# Changing a minibinder against an HK97 gp10 family phage protein

The target is an HK97 gp10 family phage protein from an uncultured Rothia species.

Target sequence: MGINARFFIKRLLKRNEEVQQGVRDITKSMVAAMMDELVPATPIRTGRARRNWQVTMGEHDVVEWAPRTPPDRNAEVALENARRRIAAYHDLSKPLGVRNPIPYLTRLNEGYSAQAPAGFIQDAILRARSVVNRGFMFRP

Starting binder sequence: MLDDFIDENLKQYIGVLDVEISDNGFSIKFSNGEDIMKAFVPIAKYYAKNIKGFSDEEVKEIAKELKEKIKKMMK

Modelled complex:
């Protein structure tokens, strides 16, 4: 390998390191924004759905129903648990995501509850994306 | 020039969501860093060959070393 190619590899790796950190930051910000929008938007009176928004880490991360909490603390506990999990995220080989295991969530999202309109999940995702949707550069 | 080229070509891989709805609940996955890093190598190869003018053999060596070191850095 010639010396010019070796210098170029070093430059590429420096840029890649910057991109990797930027991707971690953007991923964490998007997932945090999603939780911040989804949890308050989810109806409280129709059960534990609000509490069960949970951050996932890894392709096959299985999410069980969250432990019961007092109804007035469902949002607080869900968001605090999300923040703790997001803060631990580093390994880019593992996808970061959001899951809710509640089976009737589809009906809630169709407008079954008076507390939330049909499509509230899509609306929350769109609002979360707008927070991260600014142009960005992975710069030193 | 390199940084802008890389960033512009990676843009399409960022912010991609995969939404699944099933009897077992809702799942929203953010496009993972592995897919973005997999895209980095072809972008870098293109730049190395077409803008920096490295030979096909040099581009192959660059790609090999990038893949190995990027994977280690992701952890």
């Amino acid at each position: 390998m010639g010396i010019n190619a070796r210098f170029f590899i070093k430059r590429l790796l420096k840029r890649n390191e910057e991109v990797q950190q930027g991707v971690r930051d953007i991923t964490k910000s998007m997932v945090a924004a999603m939780m911040d929008e989804l949890v308050p938007a989810t109806p409280i009176r129709t059960g534990r759905a609000r509490r069960n928004w949970q951050v996932t880490m890894g392709e096959h991360d299985v999410v069980e129903w969250a432990p019961r909490t007092p109804p007035d603390r469902n949002a607080e506990v869900a968001l605090e648990n999300a923040r703790r999990r997001i803060a631990a995220y580093h390994d880019l080989s593992k996808p970061l995501g959001v899951r809710n295991p509640i089976p009737y969530l589809t009906r809630l999202n169709e407008g079954y509850s008076a507390q939330a309109p049909a499509g509230f999940i899509q609306d929350a995702i769109l609002r979360a994306r707008s927070v991260v949707n600014r142009g960005f550069m992975f710069r030193p | 020039m390199l940084d802008d080229f890389i960033d512009e070509n990676l843009k399409q891989y960022i912010g991609v969501l995969d939404v699944e709805i099933s009897d077992n609940g809702f799942s929203i996955k953010f496009s993972n860093g592995e897919d973005i890093m997999k895209a980095f190598v072809p972008i870098a190869k293109y730049y190395a060959k077409n803008i920096k003018g490295f030979s096909d053999e040099e581009v192959k060596e660059i790609a090999k070393e990038l893949k190995e070191k990027i994977k280690k850095m992701m952890k």

All structures and shifts in binding here come from computation, not measurement.

## Aspartate in place of Phe30, methionine in place of Phe54

The starting binder is the first template, the best design so far. Its Phe30, on strand 2, rests against target Thr27 and Met30 and pairs backbones with target Leu96. Its loop residue Phe54 covers target Asn4, Ala5 and Phe8.

Introduced into the template, these changes produce a large predicted loss in binding. No reliable bound structure emerges. Burying a charge at position 30 is probably costly, though either change could be responsible.

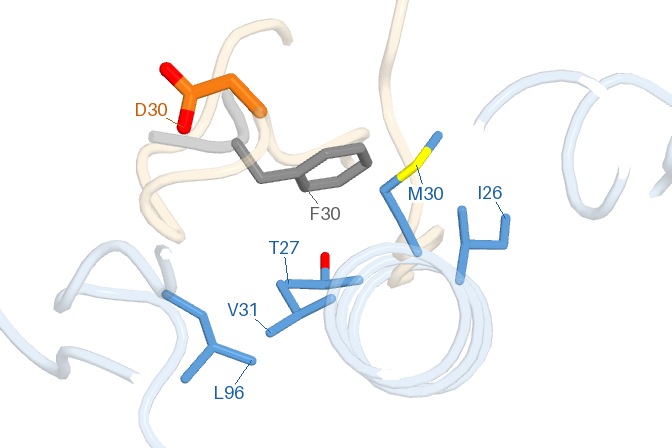
Aspartate in place of Phe30, overlaid on the template's pose near target Thr27, Met30 and Leu96, with the old side chain gray, the new orange and the target blue. The close-ups each come from a single predicted structure, whose polar contacts are dashed; the description keeps to bonds found in a majority of the models.

## Valine in place of Ile28, tyrosine in place of Glu65, valine in place of Leu66

Binder Ile28, on strand 2, contacts target Met34 and Ile125. On helix 3, Glu65 meets target Ile9, and Leu66 meets target Leu12 and Leu13.

With the template as the baseline, predicted affinity stays level. Val28 trades target Ile125 for Val98, and the other positions keep their partners. Slightly smaller hydrophobic side chains seem adequate at 28 and 66.

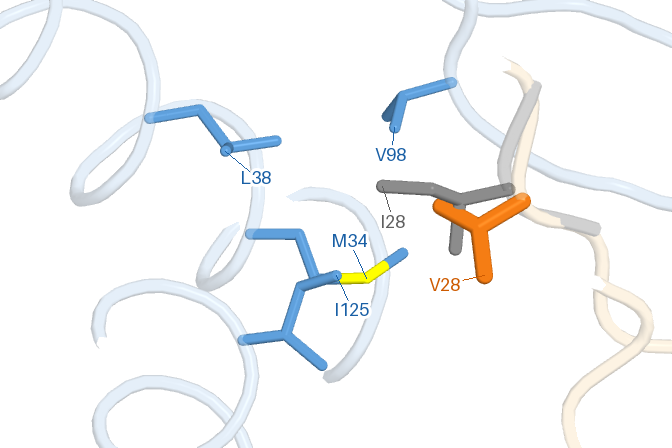
Valine in place of Ile28, near target Met34, Val98 and Ile125.

## Glutamate in place of Ile21, leucine in place of Phe40, tyrosine in place of Met74

Binder Ile21 grazes target Thr106, and Phe40 touches target Asn16. Met74 lies against target Leu92 and Ser93, its backbone hydrogen-bonding to target Gln20, Arg24 and Leu92.

Modelled binding holds steady. Glu21 and Leu40 keep the old contacts, while Tyr74 retains only side-chain contact with target Leu92. New contacts from binder Met37 and Glu58 may compensate.

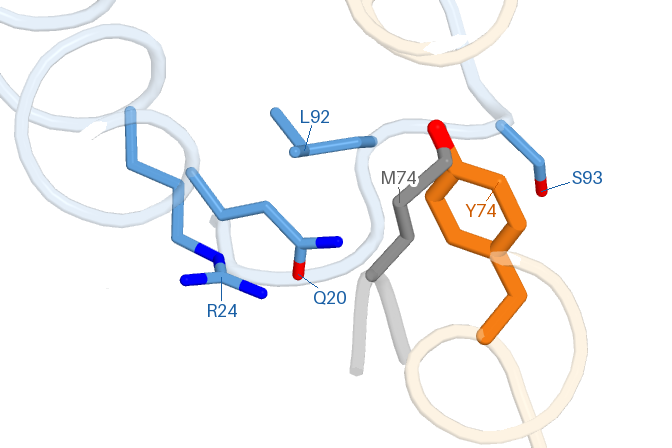
Tyrosine in place of Met74, near target Gln20, Arg24, Leu92 and Ser93.

## Isoleucine in place of Lys29, lysine in place of Glu34

Binder Lys29, on strand 2, hydrogen-bonds to the backbone of target Glu59. Glu34, on helix 2, makes a backbone bond with target Leu92.

Judged against the template, this design's predicted hold is firmer, and it becomes the template. Ile29 settles against target Pro95, and Lys34 forms a salt bridge with target Glu59. Nonpolar contact with proline could help, as could removing a negative charge near glutamate; their shares are unknown.

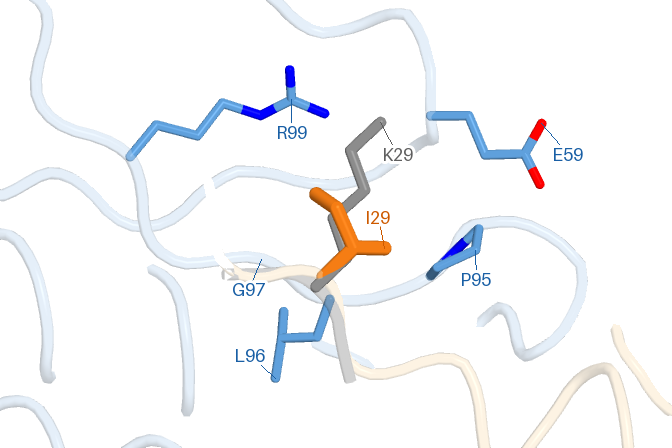
Isoleucine in place of Lys29, near target Glu59 and Pro95.

## Tyrosine in place of Phe26, leucine in place of Phe40, leucine in place of Phe54

Binder Phe26, on strand 2, touches target Leu105 and Ile121 and pairs backbones with target Asn100. Phe40 meets target Asn16, and Phe54 the target's first helix.

In the template, these changes produce a large computed loss in binding. Tyr26 adds contact with target Trp53 and a hydrogen bond to target Asn109, but Leu54 loses target Asn4, and the Lys34 salt bridge disappears. Leu40 was tolerated earlier, so suspicion falls on positions 26 and 54.

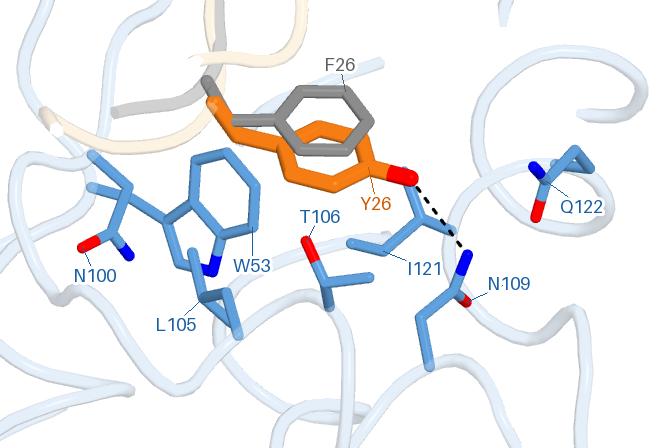
Tyrosine in place of Phe26, near target Trp53, Leu105, Asn109 and Ile121.

## Phenylalanine in place of Leu10, leucine in place of Phe54, lysine in place of Ile70

Binder Leu10, on helix 1, contacts target Val19 and Phe138, and Phe54 covers target Asn4, Ala5 and Phe8. Ile70 meets target Asn16, its backbone bonding to target Gln20.

Relative to the template, predicted affinity falls sharply. Phe10 keeps its partners, but Leu54 only brushes target Phe8, and Lys70 finds no lasting contact. Thinner coverage of the target's long first helix is a plausible cause.

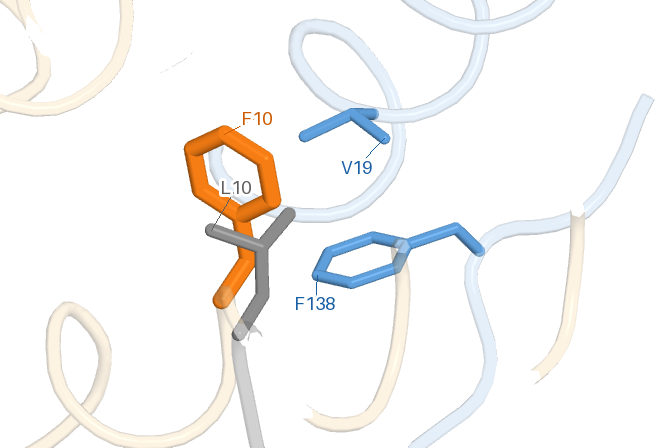
Phenylalanine in place of Leu10, near target Val19 and Phe138.

## Histidine in place of Phe26, proline in place of Tyr47

Binder Phe26 sits by target Leu105 and Ile121, while Tyr47, in helix 2, leans on target Phe8.

Modelled binding deteriorates severely, and the binder's placement becomes uncertain. Proline lacks the amide hydrogen a helix needs and probably disrupts helix 2, although histidine may also contribute.

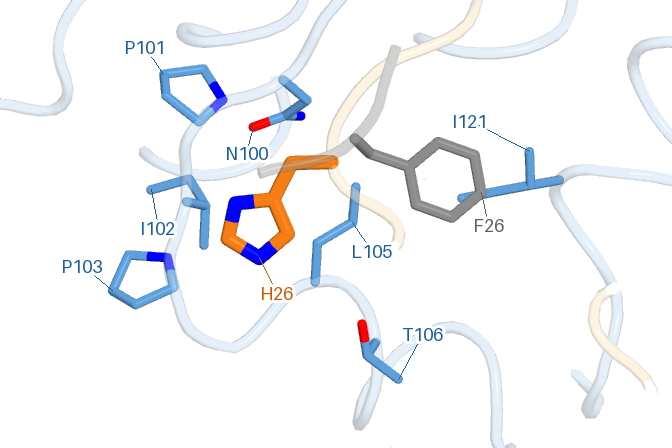
Histidine in place of Phe26, near target Asn100, Leu105 and Ile121.

## Alanine in place of Ile14, serine in place of Leu17, leucine in place of Met74

Binder Ile14, in a loop, touches target Val132 and Met137. Leu17, on strand 1, touches target Ile125, and Met74 lies by target Leu92 and Ser93.

The predicted hold is looser than the template's. Ala14 keeps its partners, Ser17 loses contact, and Leu74 retains only target Leu92. Since Tyr74 shed similar contacts without net cost, lost nonpolar bulk at 14 or 17 may matter more.

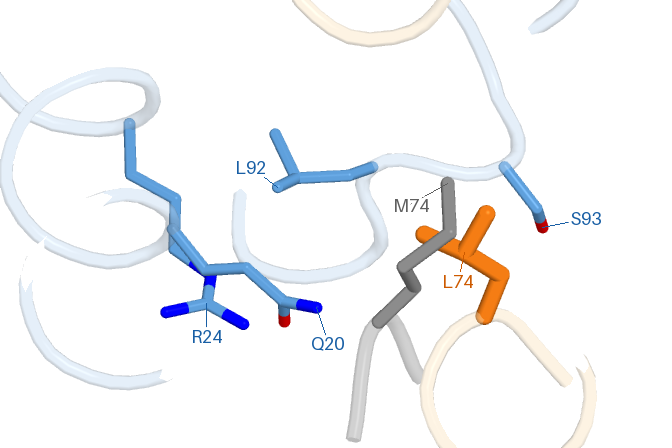
Leucine in place of Met74, near target Gln20, Leu92 and Ser93.

## Phenylalanine in place of Ile28, tryptophan in place of Met73

Binder Ile28 nestles among target Met34, Val98 and Ile125. Met73, on helix 3, touches target Glu17, its backbone bonding to target Arg24.

These changes produce a predicted loss in binding. Phe28 reaches target Trp53 and Ile121, and Trp73 spreads from target Leu13 to Gln20. However, the bond to target Arg24 and the Lys34 salt bridge vanish, suggesting that the larger rings displace the binder.

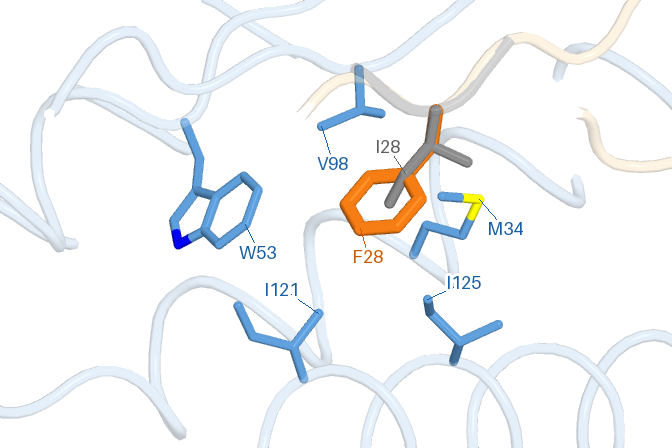
Phenylalanine in place of Ile28, near target Met34, Trp53, Ile121 and Ile125.

## Glutamate in place of Asp23, threonine in place of Phe26, aspartate in place of Asn32

Binder Asp23, in a loop, has no stable partner. Phe26 contacts target Leu105 and Ile121, and Asn32 hydrogen-bonds to target Thr27.

Against the template, computed affinity rises, and this design becomes the template. Thr26 meets target Trp53 and keeps the backbone pairing, while binder Ile21 now reaches target Ile121. Glu23 and Asp32 make only glancing contacts. A small, strand-favoring threonine may let the binder sit closer, but no design isolates it.

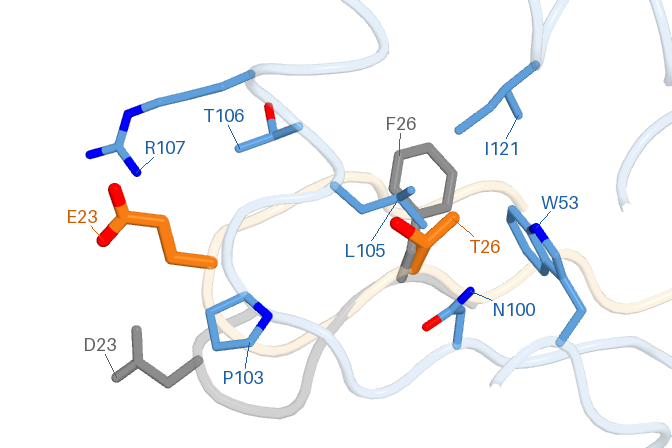
Threonine in place of Phe26 and glutamate in place of Asp23, near target Trp53, Pro103, Thr106 and Ile121.

## Valine in place of Ile14, phenylalanine in place of Lys69

Binder Ile14 now only skims target Ile26, and Lys69, on helix 3, touches target Leu13.

Predicted binding holds steady versus the template. Val14 meets target Phe136, and Phe69 adds target Asn16 and Glu17. The contacts do not explain why this broader coverage brings no gain.

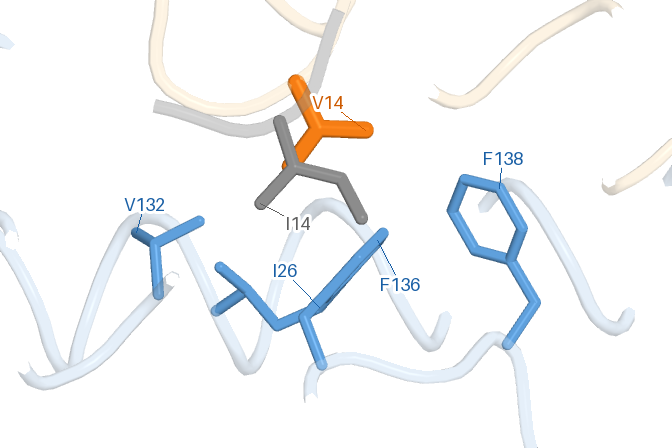
Valine in place of Ile14, near target Ile26 and Phe136.

## Valine in place of Phe30, phenylalanine in place of Lys69, histidine in place of Lys75

Binder Phe30 contacts target Met30, Val31 and Met34. Lys69 touches target Leu13, and terminal Lys75 bonds through its backbone to target His90.

The modelled hold is neither firmer nor looser. Val30 trades target Met34 for Thr27, Phe69 again spreads out, and His75 adds a hydrogen bond to target Asp91. Valine may suit the strand, or the other changes may mask a cost.

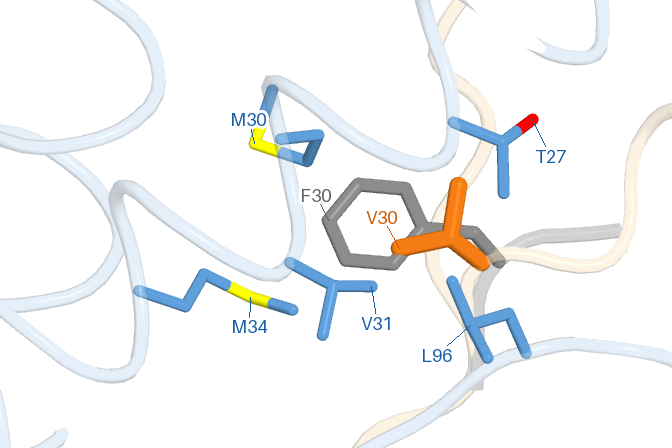
Valine in place of Phe30, near target Thr27, Met30, Val31 and Met34.

## Valine in place of Glu23, isoleucine in place of Lys34

Binder Glu23 brushes target Pro103 and Thr106. Lys34 bridges to target Glu59 and touches target Pro95.

Introduced into the template, the pair produces no net change in predicted binding. Val23 stays peripheral, and Ile34 lies against target Ser93 and Pro95. The salt bridge thus appears replaceable by nonpolar contact.

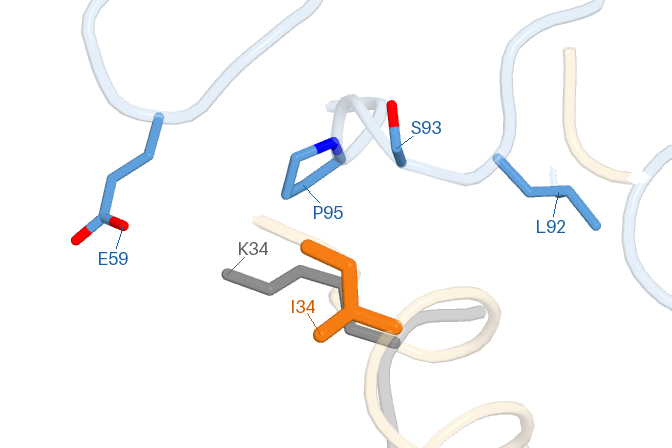
Isoleucine in place of Lys34, near target Glu59, Ser93 and Pro95.

## Methionine in place of Leu10, aspartate in place of Glu23, leucine in place of Phe30

Binder Leu10 contacts target Val19, Glu23 grazes target Pro103 and Thr106, and Phe30 covers target Met30, Val31 and Met34.

From the template's baseline, expected affinity drops. Asp23 hydrogen-bonds to target Thr106, but Met10 scarcely reaches target Val19, and Leu30 loses target Val31 and Met34. As valine was tolerated at 30, shape probably matters more than size there.

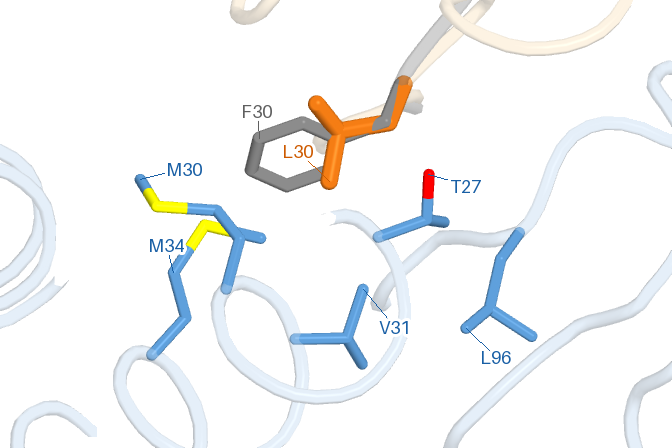
Leucine in place of Phe30, near target Met30, Val31 and Met34.

## Serine in place of Ile14, tryptophan in place of Phe54, serine in place of Glu65

Binder Ile14 skims target Ile26, Phe54 covers target Asn4, Ala5 and Phe8, and Glu65 meets target Ile9.

Computed binding deteriorates. Trp54 keeps the same partners, both serines make little contact, and binder Asp3 loses its salt bridge to target Arg15. The serines may offer too little surface, or tryptophan may fit less well.

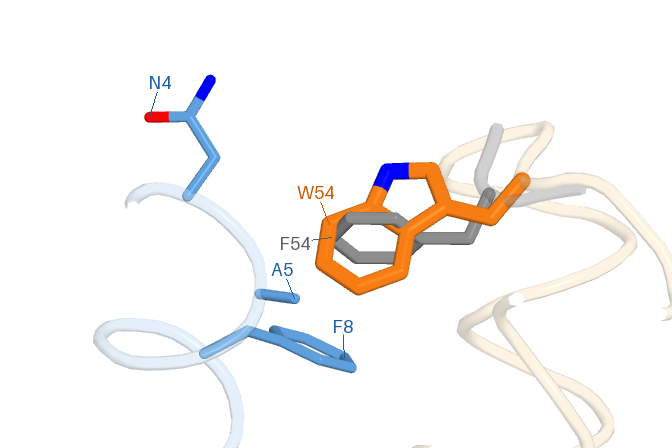
Tryptophan in place of Phe54, near target Asn4, Ala5 and Phe8.

## Leucine in place of Gly15, isoleucine in place of Thr26

Binder Gly15, in a loop, lies lightly against target Met30 and Arg129. Thr26 touches target Trp53.

Judged against the template, the predicted hold is far looser. Leu15 presses against target Met30, Ile26 swaps target Trp53 for Leu105, and binder Ile21 loses target Ile121. The loop may need glycine's flexibility, or added bulk at 26 may push the strands away.

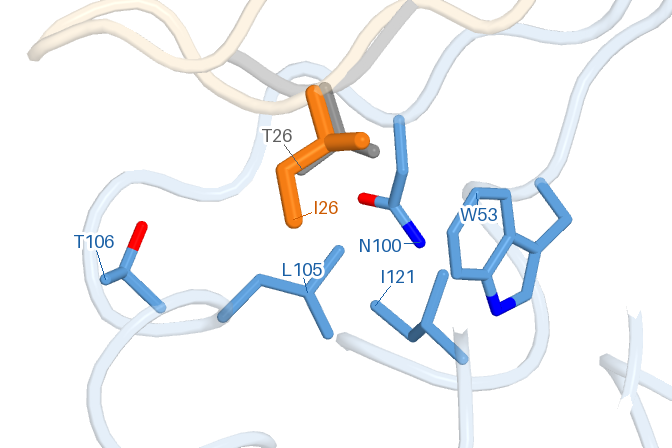
Isoleucine in place of Thr26, near target Trp53, Leu105 and Ile121.

## Leucine in place of Lys34, glutamate in place of Lys75

Binder Lys34 engages target Glu59 and Pro95, and the backbone of Lys75 bonds to target His90.

Together these changes leave modelled binding unchanged. Leu34 contacts target Ser93 and Pro95, as isoleucine did, and Glu75 loses contact. Neither the salt bridge nor the terminal bond appears essential.

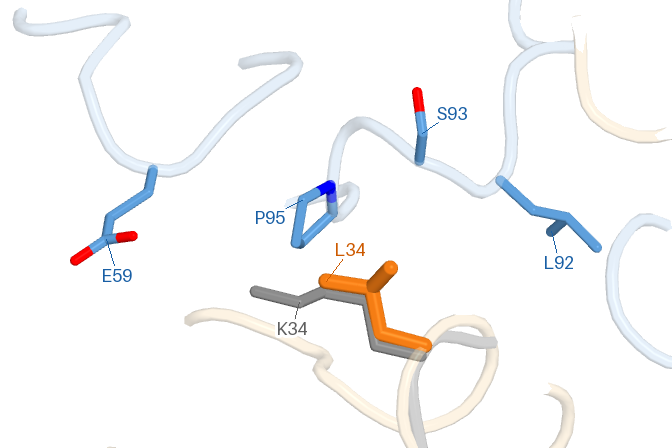
Leucine in place of Lys34, near target Glu59, Ser93 and Pro95.

## Tyrosine in place of Asp3, phenylalanine in place of Leu10, arginine in place of Met73

Binder Asp3, on helix 1, forms salt bridges with target Arg11 and Arg15. Leu10 touches target Val19, and Met73 engages target Glu17 and Arg24.

With the template as the baseline, predicted affinity falls steeply. Tyr3 touches target Arg15 but cannot pair charges, Phe10 keeps its partner, and Arg73 shifts to target Leu13. The lost salt bridges are a likely cost, though the changes at 10 and 73 may contribute.

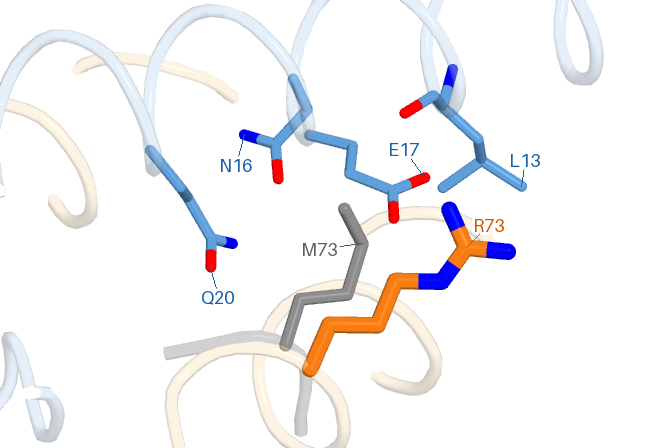
Arginine in place of Met73, near target Leu13 and Glu17.

## The resulting binder

The best design overall carries Ile29 and Lys34 together with Glu23, Thr26 and Asp32. It is predicted to bind better than the starting binder, with a confidently modelled interface.

Final binder sequence: MLDDFIDENLKQYIGVLDVEISENGTSIIFSDGKDIMKAFVPIAKYYAKNIKGFSDEEVKEIAKELKEKIKKMMK

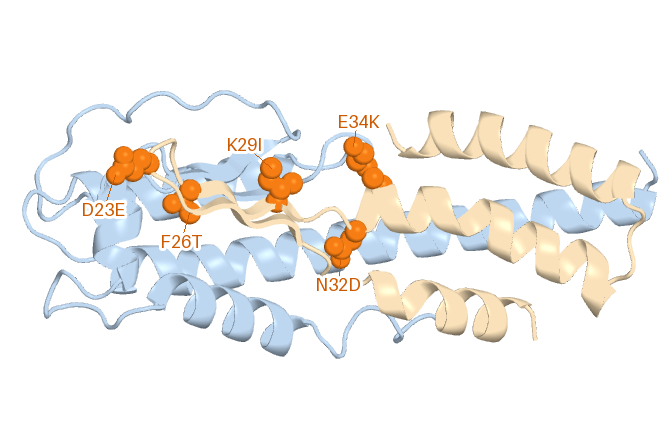
The final complex, with the target pale blue, the binder pale orange and the changed side chains as orange spheres.

## What the target wants from a binder

The predictions favor a strand that pairs with target Leu96, Val98 and Asn100. Along it, they prefer threonine at binder position 26, isoleucine or valine at 28, isoleucine at 29 against target Pro95, and phenylalanine or possibly valine at 30. Nearby, position 34 accepts lysine, isoleucine or leucine.

Along the target's first helix, they favor binder Asp3 facing the arginines, Tyr47 and Phe54 against target Phe8, and hydrophobic Leu10, Ile70 and Met73. Every design replacing Leu10, Phe54 or Met73 is predicted to bind less well, though always alongside other changes.

The predictions argue against aspartate at binder position 30, proline in helix 2, bulk at 15 or 28, and very small side chains at 14 or 17. Extra contacts from larger residues do not by themselves improve modelled binding.